# A minibinder against a Carnobacterium metallo-hydrolase

A phenylalanine sits in a loop of the target, an MBL fold metallo-hydrolase from Carnobacterium sp., and a helix of a 67-residue minibinder lies against its ring. Every structure and outcome here is computed, with effects on binding inferred from predicted complexes rather than measured.

Target sequence: MKLTILGYWGGYPINNEGTSSYLVESEGFHLLIDAGSASLISLENHLDPLELDAVILSHYHHDHVADIGVLQFMRLLKRKNNGEDRASLLPIHAHTENAAGFAALTLDRVSEGVAYKETDKLNIGPFEITFMRTLHPVPCFAMRIKEVKTEKILVYTADSGFLPDFVPFSEKADLLLADTNFFEGMEN

Starting binder: GSVRIYAFHGGGKVLFVLRAKRDDDDDDDAIAKEMAKIYKELAKNPKKYLKKYKSKKKEFDLDDDDF

Predicted complex (target, then binder):
């Protein structure tokens, strides 16, 4: 399992760095975790975006979803340019506690919104994924991503204040991606 | 075993990446406790870790045993 940070800024891109987006790879399977602003540009340094197998979103704040529409439109145009009208649908996994946000993830013959709930255990390619609701002003879910064959574990807190429940949720993690809203007013 | 810390500062927000490496003789519970301790310390005193562990490392291959 390999993690690539595509973007880590909050709010908007600065200094050629995008907002929250991560690529996870295993066994030739490519999972995009969040699609923040400028994430598609960063992704093209590592992968043709047509080779993504799935996307999973933590929540619908703009700095985690800004490039979804761009990704959808690129896939629409590249499918048309290749003369193929049967481009595979890109599954975009997300919660449904934002009805308009979830509906926008489906674009006919391009992508399909696929619902998850906090209590789900998803199997996405080589990964088994479980969730935990975070401390955030809008519905947002952390992810525990297990690479089944190696039992390597990635935990992504997504956007959250401190939660004691992250301790058991991140048990035996090989990699922990932690967003710290505790730094409000922190400079430099 | 050990836990390595990588910090990425983007404006008023910080991403911390914590990577656990287990030696053959390691107690898995000891590594998990160290990860949890660091996570709790990030909540209490994030400035201690940001300046010390600032990084530009964007790729983490868990099949690579070299830290």
């Amino acid at each position: 399992m390999k993690l690539t940070i595509l973007g880590y800024w909050g709010g908007y891109p600065i200094n050629n760095e995008g907002t929250s987006s991560y690529l996870v790879e295993s066994e030739g399977f490519h999972l995009l975790i969040d699609a923040g602003s400028a994430s598609l540009i960063s992704l093209e340094n590592h992968l043709d975006p047509l080779e993504l197998d799935a996307v999973i979103l933590s929540h619908y704040h703009h700095d985690h979803v800004a490039d979804i529409g761009v990704l959808q439109f690129m896939r629409l145009l590249k499918r048309k340019n290749n003369g193929e009208d049967r481009a595979s649908l890109l599954p975009i996994h997300a919660h449904t506690e934002n009805a308009a946000g979830f509906a926008a993830l489906t674009l006919d013959r391009v992508s399909e919104g696929v619902a998850y709930k906090e209590t789900d255990k998803l199997n996405i390619g080589p990964f088994e994924i479980t969730f935990m609701r975070t401390l955030h002003p809008v519905p947002c879910f952390a992810m525990r991503i297990k690479e089944v064959k190696t039992e390597k574990i990635l935990v992504y807190t997504a956007d959250s204040g401190f939660l004691p429940d992250f301790v058991p949720f991140s048990e035996k993690a090989d990699l922990l991606l932690a967003d710290t809203n505790f730094f409000e007013g922190m400079e430099n | 075993g050990s836990v390595r810390i990588y910090a990425f500062h983007g404006g008023g927000k910080v991403l911390f990446v914590l990577r656990a490496k287990r030696d053959d003789d390691d107690d898995d519970d000891a590594i998990a406790k160290e990860m949890a301790k660091i996570y709790k310390e990030l909540a209490k005193n994030p400035k201690k870790y940001l300046k010390k562990y600032k990084s530009k490392k964007k790729e983490f291959d868990l099949d690579d045993d070299d830290f």

That ring is the target's Phe162. Nearby, the binder's second strand pairs with the target backbone from Asp174 to Thr180, while its third strand runs along the target's N-terminus. Each step makes substitutions in the working design, the best so far, and is compared with it.

## Arg19Val and Glu59Pro

With Arg19Val and Glu59Pro, the binder is expected to bind far less tightly, and both are discarded. Val19, in the second strand, still touches target Leu175. In the third strand, Glu59 forms a salt bridge with target Lys2, whereas Pro59 lies against target His46. The strand slips out of register, its backbone bond to target Ile5 passing from binder Lys58 to Phe60. Proline, which lacks an amide hydrogen and fits strands poorly, is the likelier cause.

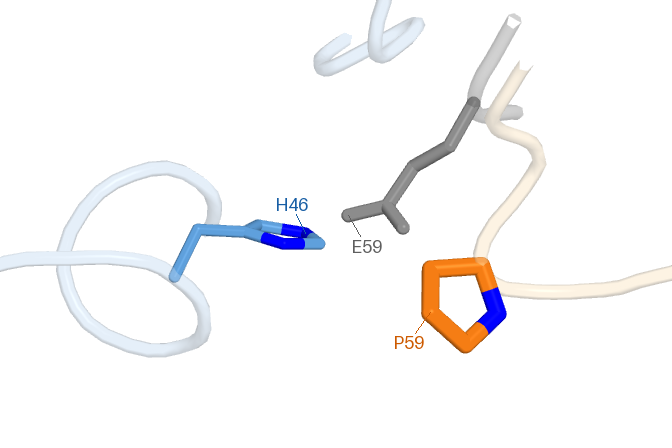
Glu59Pro near target His46, with the old binder laid onto the new pose, the old side chain gray, the new one orange and target residues blue. In every panel, a dashed line is a polar contact in that particular model; the text goes by what most predictions agree on, which may be fewer bonds.

## Leu18Tyr, Ala43Lys and Phe60Tyr

When Leu18Tyr, Ala43Lys and Phe60Tyr are modeled, the complex is destabilized, so the working design stands. Tyr18 adds target Ala178 to its contact with Leu176. Lys43, in the first helix, stays on target Phe162 but trades Phe182 for Gly161. Tyr60 meets target Leu3, Ile5 and Leu175, as phenylalanine does. Each substitution brings a polar group to a largely nonpolar surface, which may be the cost.

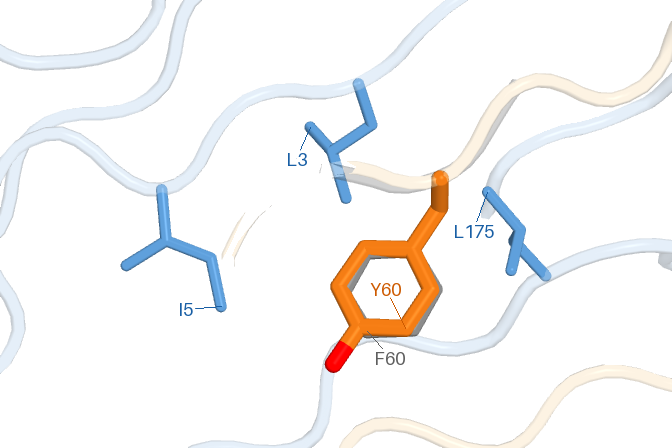
Phe60Tyr beside target Leu3, Ile5 and Leu175.

## Gly12Asn and Arg22Lys

The prediction for Gly12Asn and Arg22Lys is a gain in affinity, and both enter the working design. They occupy the loops flanking the second strand. Gly12 only grazes the target, but Asn12 makes a backbone hydrogen bond with target Phe182. Lys22 preserves arginine's salt bridge with target Asp174 and adds a hydrogen bond to the backbone of target Lys172. Together they appear to fasten the strand at both ends.

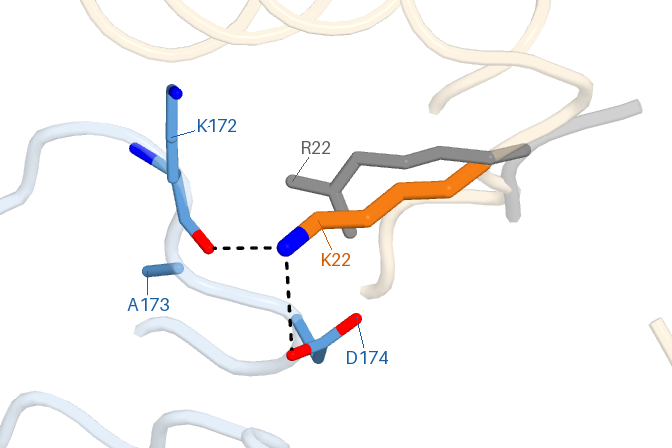
Arg22Lys beside target Lys172, Ala173 and Asp174.

## Lys13Leu and Val14Leu

With Lys13Leu and Val14Leu, predicted binding weakens sharply, and neither is kept. Lys13, early in the second strand, makes a salt bridge with target Asp179 and a hydrogen bond with target Ser20. Leucine can do neither and touches only target Gly10. Leu14 keeps its backbone pairing with target Thr180 but loses valine's contact with Phe182. The pose shifts, and binder Asn12 loses its backbone bond. Removing a well-partnered charge probably contributes, though the two substitutions are not separated.

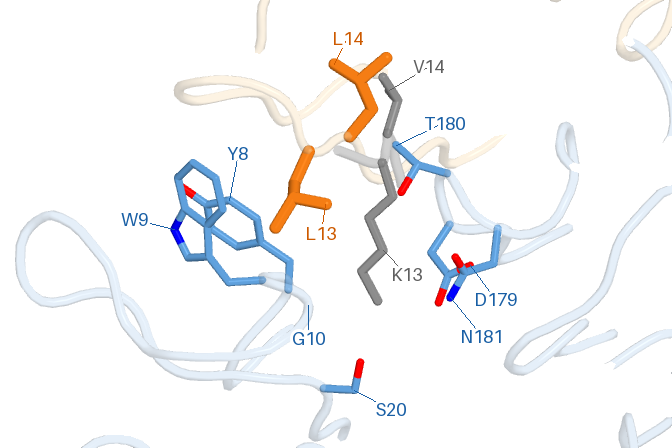
Lys13Leu and Val14Leu near target Gly10, Ser20, Asp179 and Thr180.

## Leu18Tyr, Arg19His and Glu59Gln

Modeling Leu18Tyr, Arg19His and Glu59Gln gives a less stable complex, and the set is dropped. Tyr18 again reaches target Ala178, and His19 stays on target Leu175. Gln59 exchanges the salt bridge with target Lys2 for a hydrogen bond with target Thr4. The lost charge pair may matter, but so may Tyr18, now present in two weaker designs.

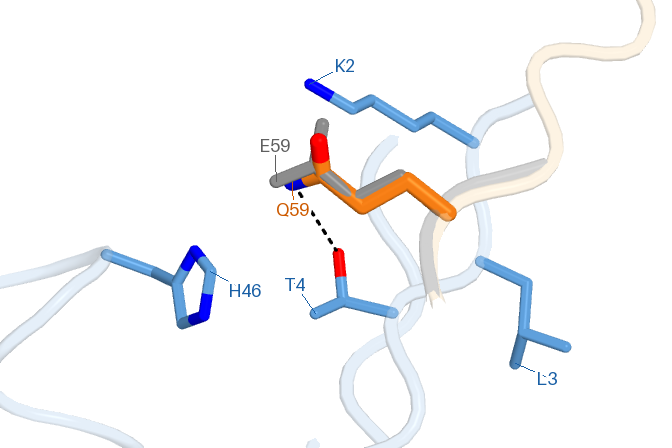
Glu59Gln beside target Lys2, Leu3, Thr4 and His46.

## Arg19Tyr, Asp28Glu and Ala43Ser

Arg19Tyr, Asp28Glu and Ala43Ser probably make no real difference to predicted affinity, and the working design stays. Tyr19 rests on target Leu175, as arginine does. In the first helix, Glu28 loses a marginal contact with target Lys172, while Ser43 sits more firmly than alanine on target Phe162. These modest changes suggest some latitude at all three positions.

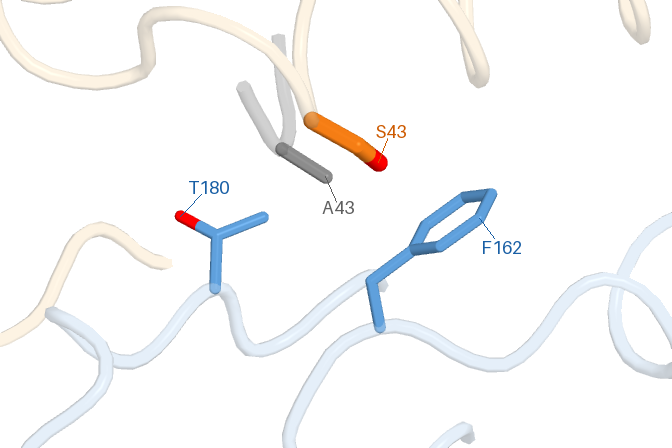
Ala43Ser beside target Phe162 and Thr180.

## Val17Lys and Tyr39Trp

With Val17Lys and Tyr39Trp, the binder is expected to hold much more weakly, and the pair is rejected. Tyr39, in the first helix, nestles among target Thr157, Phe162, Phe166, Leu176 and Ala178. Trp39 retains only Phe162 and lies instead against target Phe182, Phe183 and Met186 as the pose shifts. Lys17, like valine, barely reaches the target, but puts a charge near target Leu175. The indole may be too large for tyrosine's niche, the charge may be unwelcome, or both.

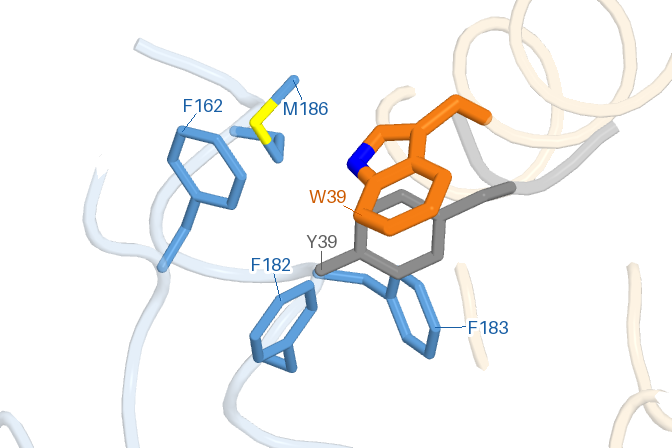
Tyr39Trp near target Phe162, Phe182, Phe183 and Met186, with the old binder laid onto the new pose.

## Gly11Ile and Ala43Tyr

When Gly11Ile and Ala43Tyr are modeled, the complex loses stability, and neither is carried forward. Both replace glancing contacts with fuller ones: Ile11 meets target Trp9, Tyr12 and Ile14, and Tyr43 meets target Gly161, Phe162 and Thr180. However, the backbone bond between binder Gly10 and target Gly10 disappears. The loop may need glycine's flexibility, or position 43 may prefer a small residue, consistent with the lysine and serine results.

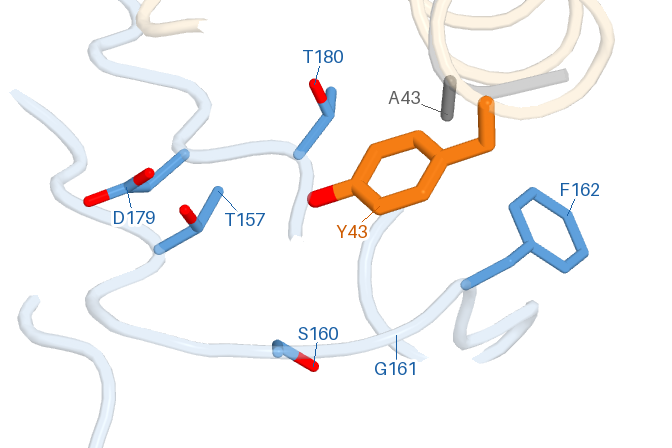
Ala43Tyr beside target Gly161, Phe162 and Thr180.

## Leu15Thr and Ala32Ser

The likely result of Leu15Thr and Ala32Ser is unchanged affinity in the model, so neither is adopted. Leu15, in the second strand, lies against target Ile5, Tyr8, Tyr22 and Leu177. Threonine gives up that packing for a hydrogen bond with target Asp179. Ser32, in the first helix, turns alanine's faint contact with target Lys172 into a hydrogen bond to its backbone. The polar gains may offset the nonpolar loss.

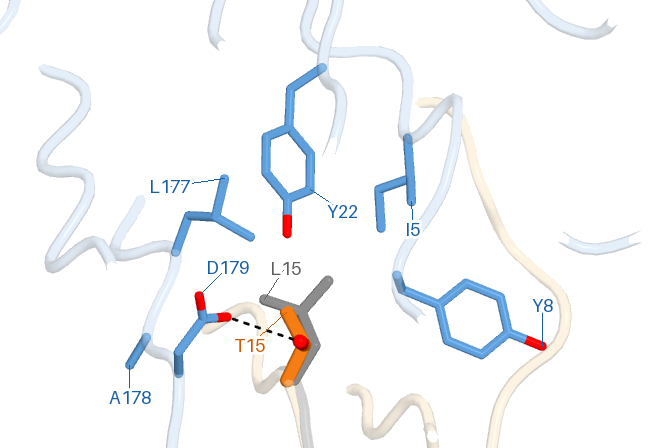
Leu15Thr beside target Ile5, Tyr8, Tyr22, Leu177 and Asp179.

## Phe8Leu, Leu15Ile and Ile38Leu

With Phe8Leu, Leu15Ile and Ile38Leu, the binder is expected to bind about as tightly, and the working design is unchanged. Leu8, in the first strand, keeps target Tyr8 but loses Ile5. Ile15 keeps target Tyr8 and Leu177, exchanging Ile5 and Tyr22 for Asp179. Position 38 has no lasting target contact either way. This patch seems to accept several nonpolar shapes.

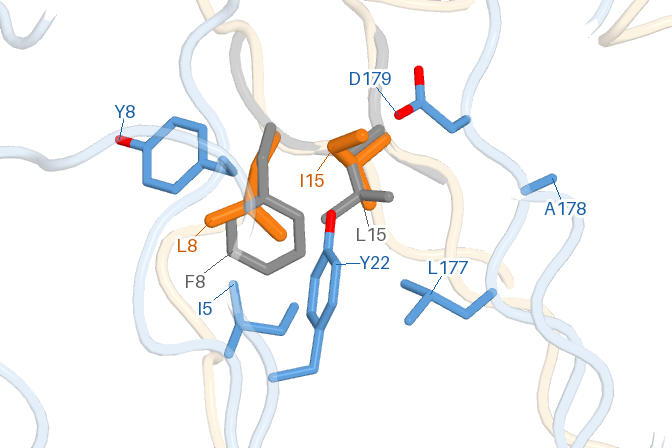
Leu15Ile and Phe8Leu near target Ile5, Tyr8, Tyr22, Leu177 and Asp179.

## Lys13Arg, Leu15Tyr and Val17Ile

Modeling Lys13Arg, Leu15Tyr and Val17Ile destabilizes the complex, and all are set aside. Arg13 pairs with target Asp159 and Asp179 but loses lysine's packing and its hydrogen bond to target Ser20. Tyr15 leaves leucine's nonpolar partners for target Asp179, while Ile17 packs better against target Ile5, Leu175 and Leu177. Binder Asn12 also loses its backbone bond. The larger side chains at 13 and 15 may fit poorly, even with positive charge preserved.

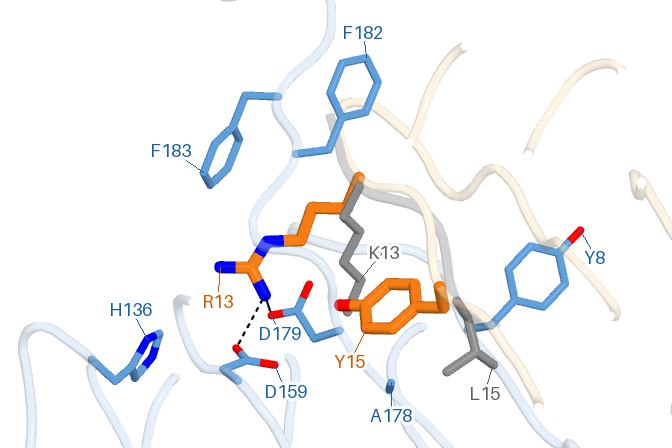
Lys13Arg and Leu15Tyr near target Tyr8, Asp159, Asp179 and Phe182.

## Phe8Leu, Ala36Val and Asp66Gly

Phe8Leu, Ala36Val and Asp66Gly probably raise affinity, according to the prediction, and all join the working design. Ala36, in the first helix, touches only target Val167, whereas valine also reaches target Phe162 and Phe166. Leu8 here keeps both of phenylalanine's partners, target Ile5 and Tyr8. Position 66, in the tail, stays clear of the target. Fuller nonpolar packing by Val36 is the most plausible explanation, although it is never tested alone.

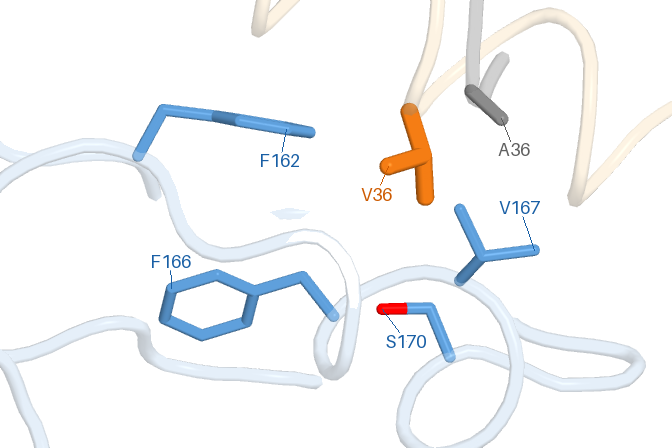
Ala36Val beside target Phe162, Phe166, Val167 and Ser170.

## Ala32Asn and Lys58Arg

With Ala32Asn and Lys58Arg, the binder is expected to bind less tightly, and both are dropped. Asn32 gains a hydrogen bond to the backbone of target Lys172 but loses alanine's contact with target Glu171. Arg58, just before the third strand, reproduces lysine's backbone bond with target Ile5 and salt bridge with target Glu17. Elsewhere, binder Lys13 loses its bond to target Ser20. The local contacts do not clearly explain the result.

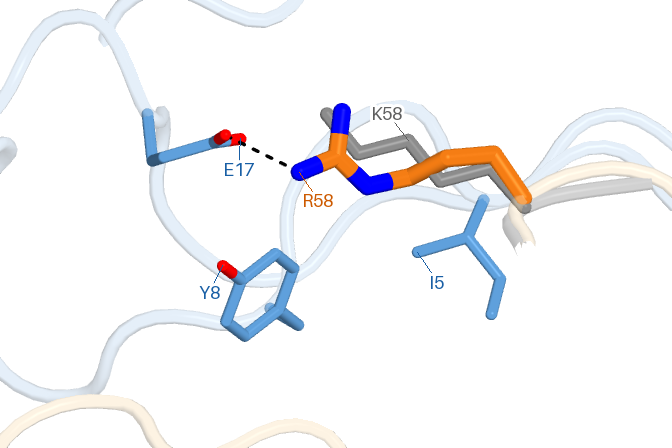
Lys58Arg beside target Ile5, Tyr8 and Glu17.

## Leu15Ile, Ala32Ser and Lys40Glu

When Leu15Ile, Ala32Ser and Lys40Glu are modeled, the complex is essentially unaffected, and the working design stands. Ile15 keeps only target Tyr8 among leucine's partners and adds Asp179. Ser32 bonds to the backbone of target Lys172 while retaining Glu171. Glu40, in the first helix, lies on target Phe162 as lysine does, suggesting that the side chain's carbons matter more than its charge.

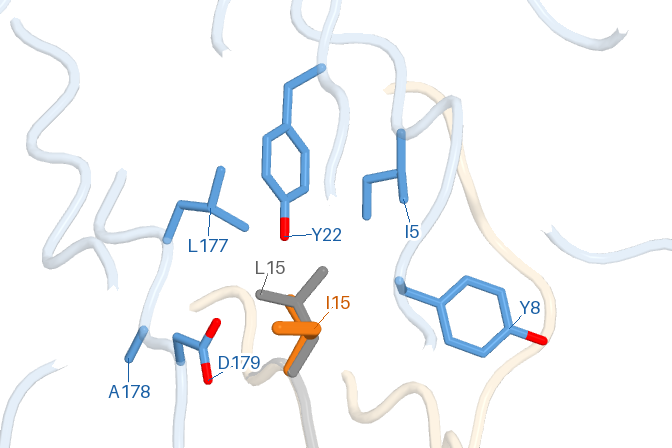
Leu15Ile beside target Ile5, Tyr8, Tyr22, Leu177 and Asp179.

## His9Leu, Leu15Ile and Asp28Glu

The prediction for His9Leu, Leu15Ile and Asp28Glu is a loss in affinity, so none is kept. His9, in the first strand, rests on target Phe182, but leucine merely brushes target Tyr8 and Trp9. Ile15 meets target Tyr8, Leu177 and Asp179, and Glu28 leaves target Lys172. Since those two substitutions have each appeared in neutral steps, suspicion falls on losing the histidine ring.

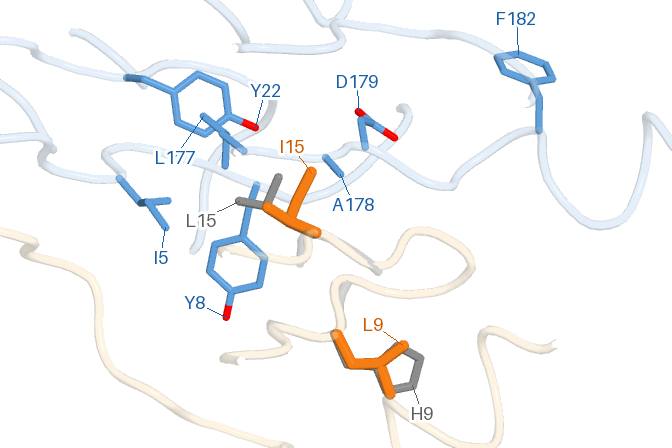
Leu15Ile and His9Leu near target Tyr8, Leu177, Asp179 and Phe182.

## Ala32Ser and Lys54Ala

With Ala32Ser and Lys54Ala, binding is expected to be about as tight, and neither is adopted. Ser32 again keeps alanine's contacts and adds the bond to target Lys172, while loop position 54 remains off the interface. The new hydrogen bond may only repay the cost of taking a hydroxyl out of water.

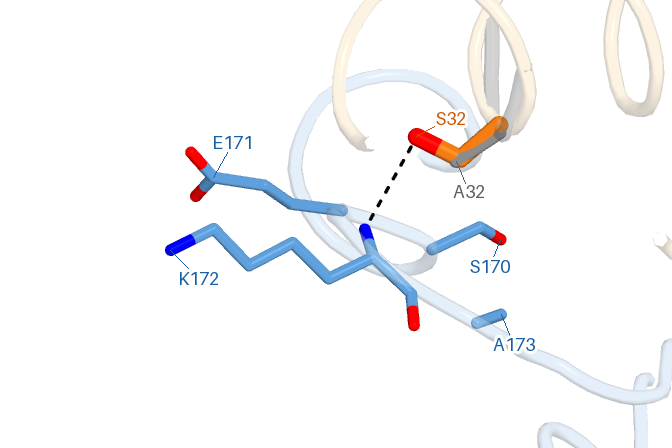
Ala32Ser beside target Ser170, Glu171, Lys172 and Ala173.

## Leu15Ile, Asp28Glu and Lys47Leu

Modeling Leu15Ile, Asp28Glu and Lys47Leu leaves the complex about as stable, and the working design stays. Ile15 touches target Tyr8 and Asp179, and Glu28 loosens its contact with target Lys172. In the second helix, Leu47 keeps target Phe182 but forfeits lysine's salt bridges with target Glu184 and Glu187. Ile15 and Glu28 are tolerated together here, which further implicates His9Leu in the earlier loss.

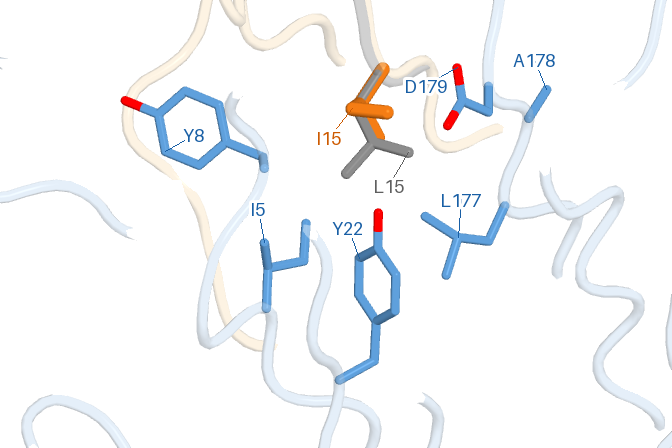
Leu15Ile near target Tyr8, Leu177, Ala178 and Asp179.

## Lys40Glu and Lys47Leu

Lys40Glu and Lys47Leu probably leave predicted affinity where it is, and neither is carried forward. Glu40 stays on target Phe162, and Leu47 stays on target Phe182 without lysine's salt bridges. Those charge pairs seem to contribute little, perhaps because water competes for them.

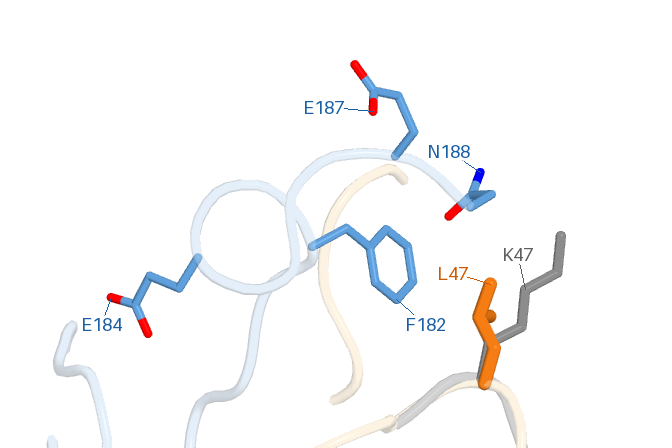
Lys47Leu beside target Phe182, Glu184, Glu187 and Asn188.

## What the target wants from a binder

The best design carries Phe8Leu, Gly12Asn, Arg22Lys, Ala36Val and Asp66Gly. Its interface is confidently modeled, and it is predicted to bind more tightly than the starting binder.

Its sequence: GSVRIYALHGGNKVLFVLRAKKDDDDDDDAIAKEMVKIYKELAKNPKKYLKKYKSKKKEFDLDDDGF

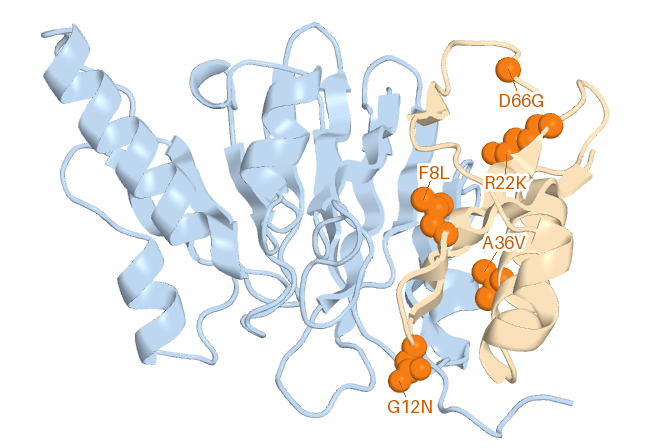
The whole complex, with the target pale blue, the binder pale orange and side chains that differ from the start as orange spheres.

The predictions favor intact backbone pairing along two stretches of the target: binder residues 12 to 20 against target Phe182 through Asp174, and binder residues 58 to 62 against the target's N-terminus. Around this framework they favor binder Lys13 at target Asp179 and Ser20, Lys22 at target Asp174 and Lys172, and Glu59 at target Lys2. The preferred packing puts binder Tyr39 and Val36 against target Phe162 and Phe166, His9 against target Phe182, and nonpolar Phe60 against target Leu3 and Leu175.

Binder position 15 accepts leucine, isoleucine or threonine, positions 32 and 43 accept alanine or serine, and positions 40 and 47 do not appear to need a positive charge. With the caution that substitutions are always tested in groups, the predictions argue against proline in the third strand, replacing Lys13, a charge at 17, tryptophan at 39, and added bulk at 11, 15, 18 or 43.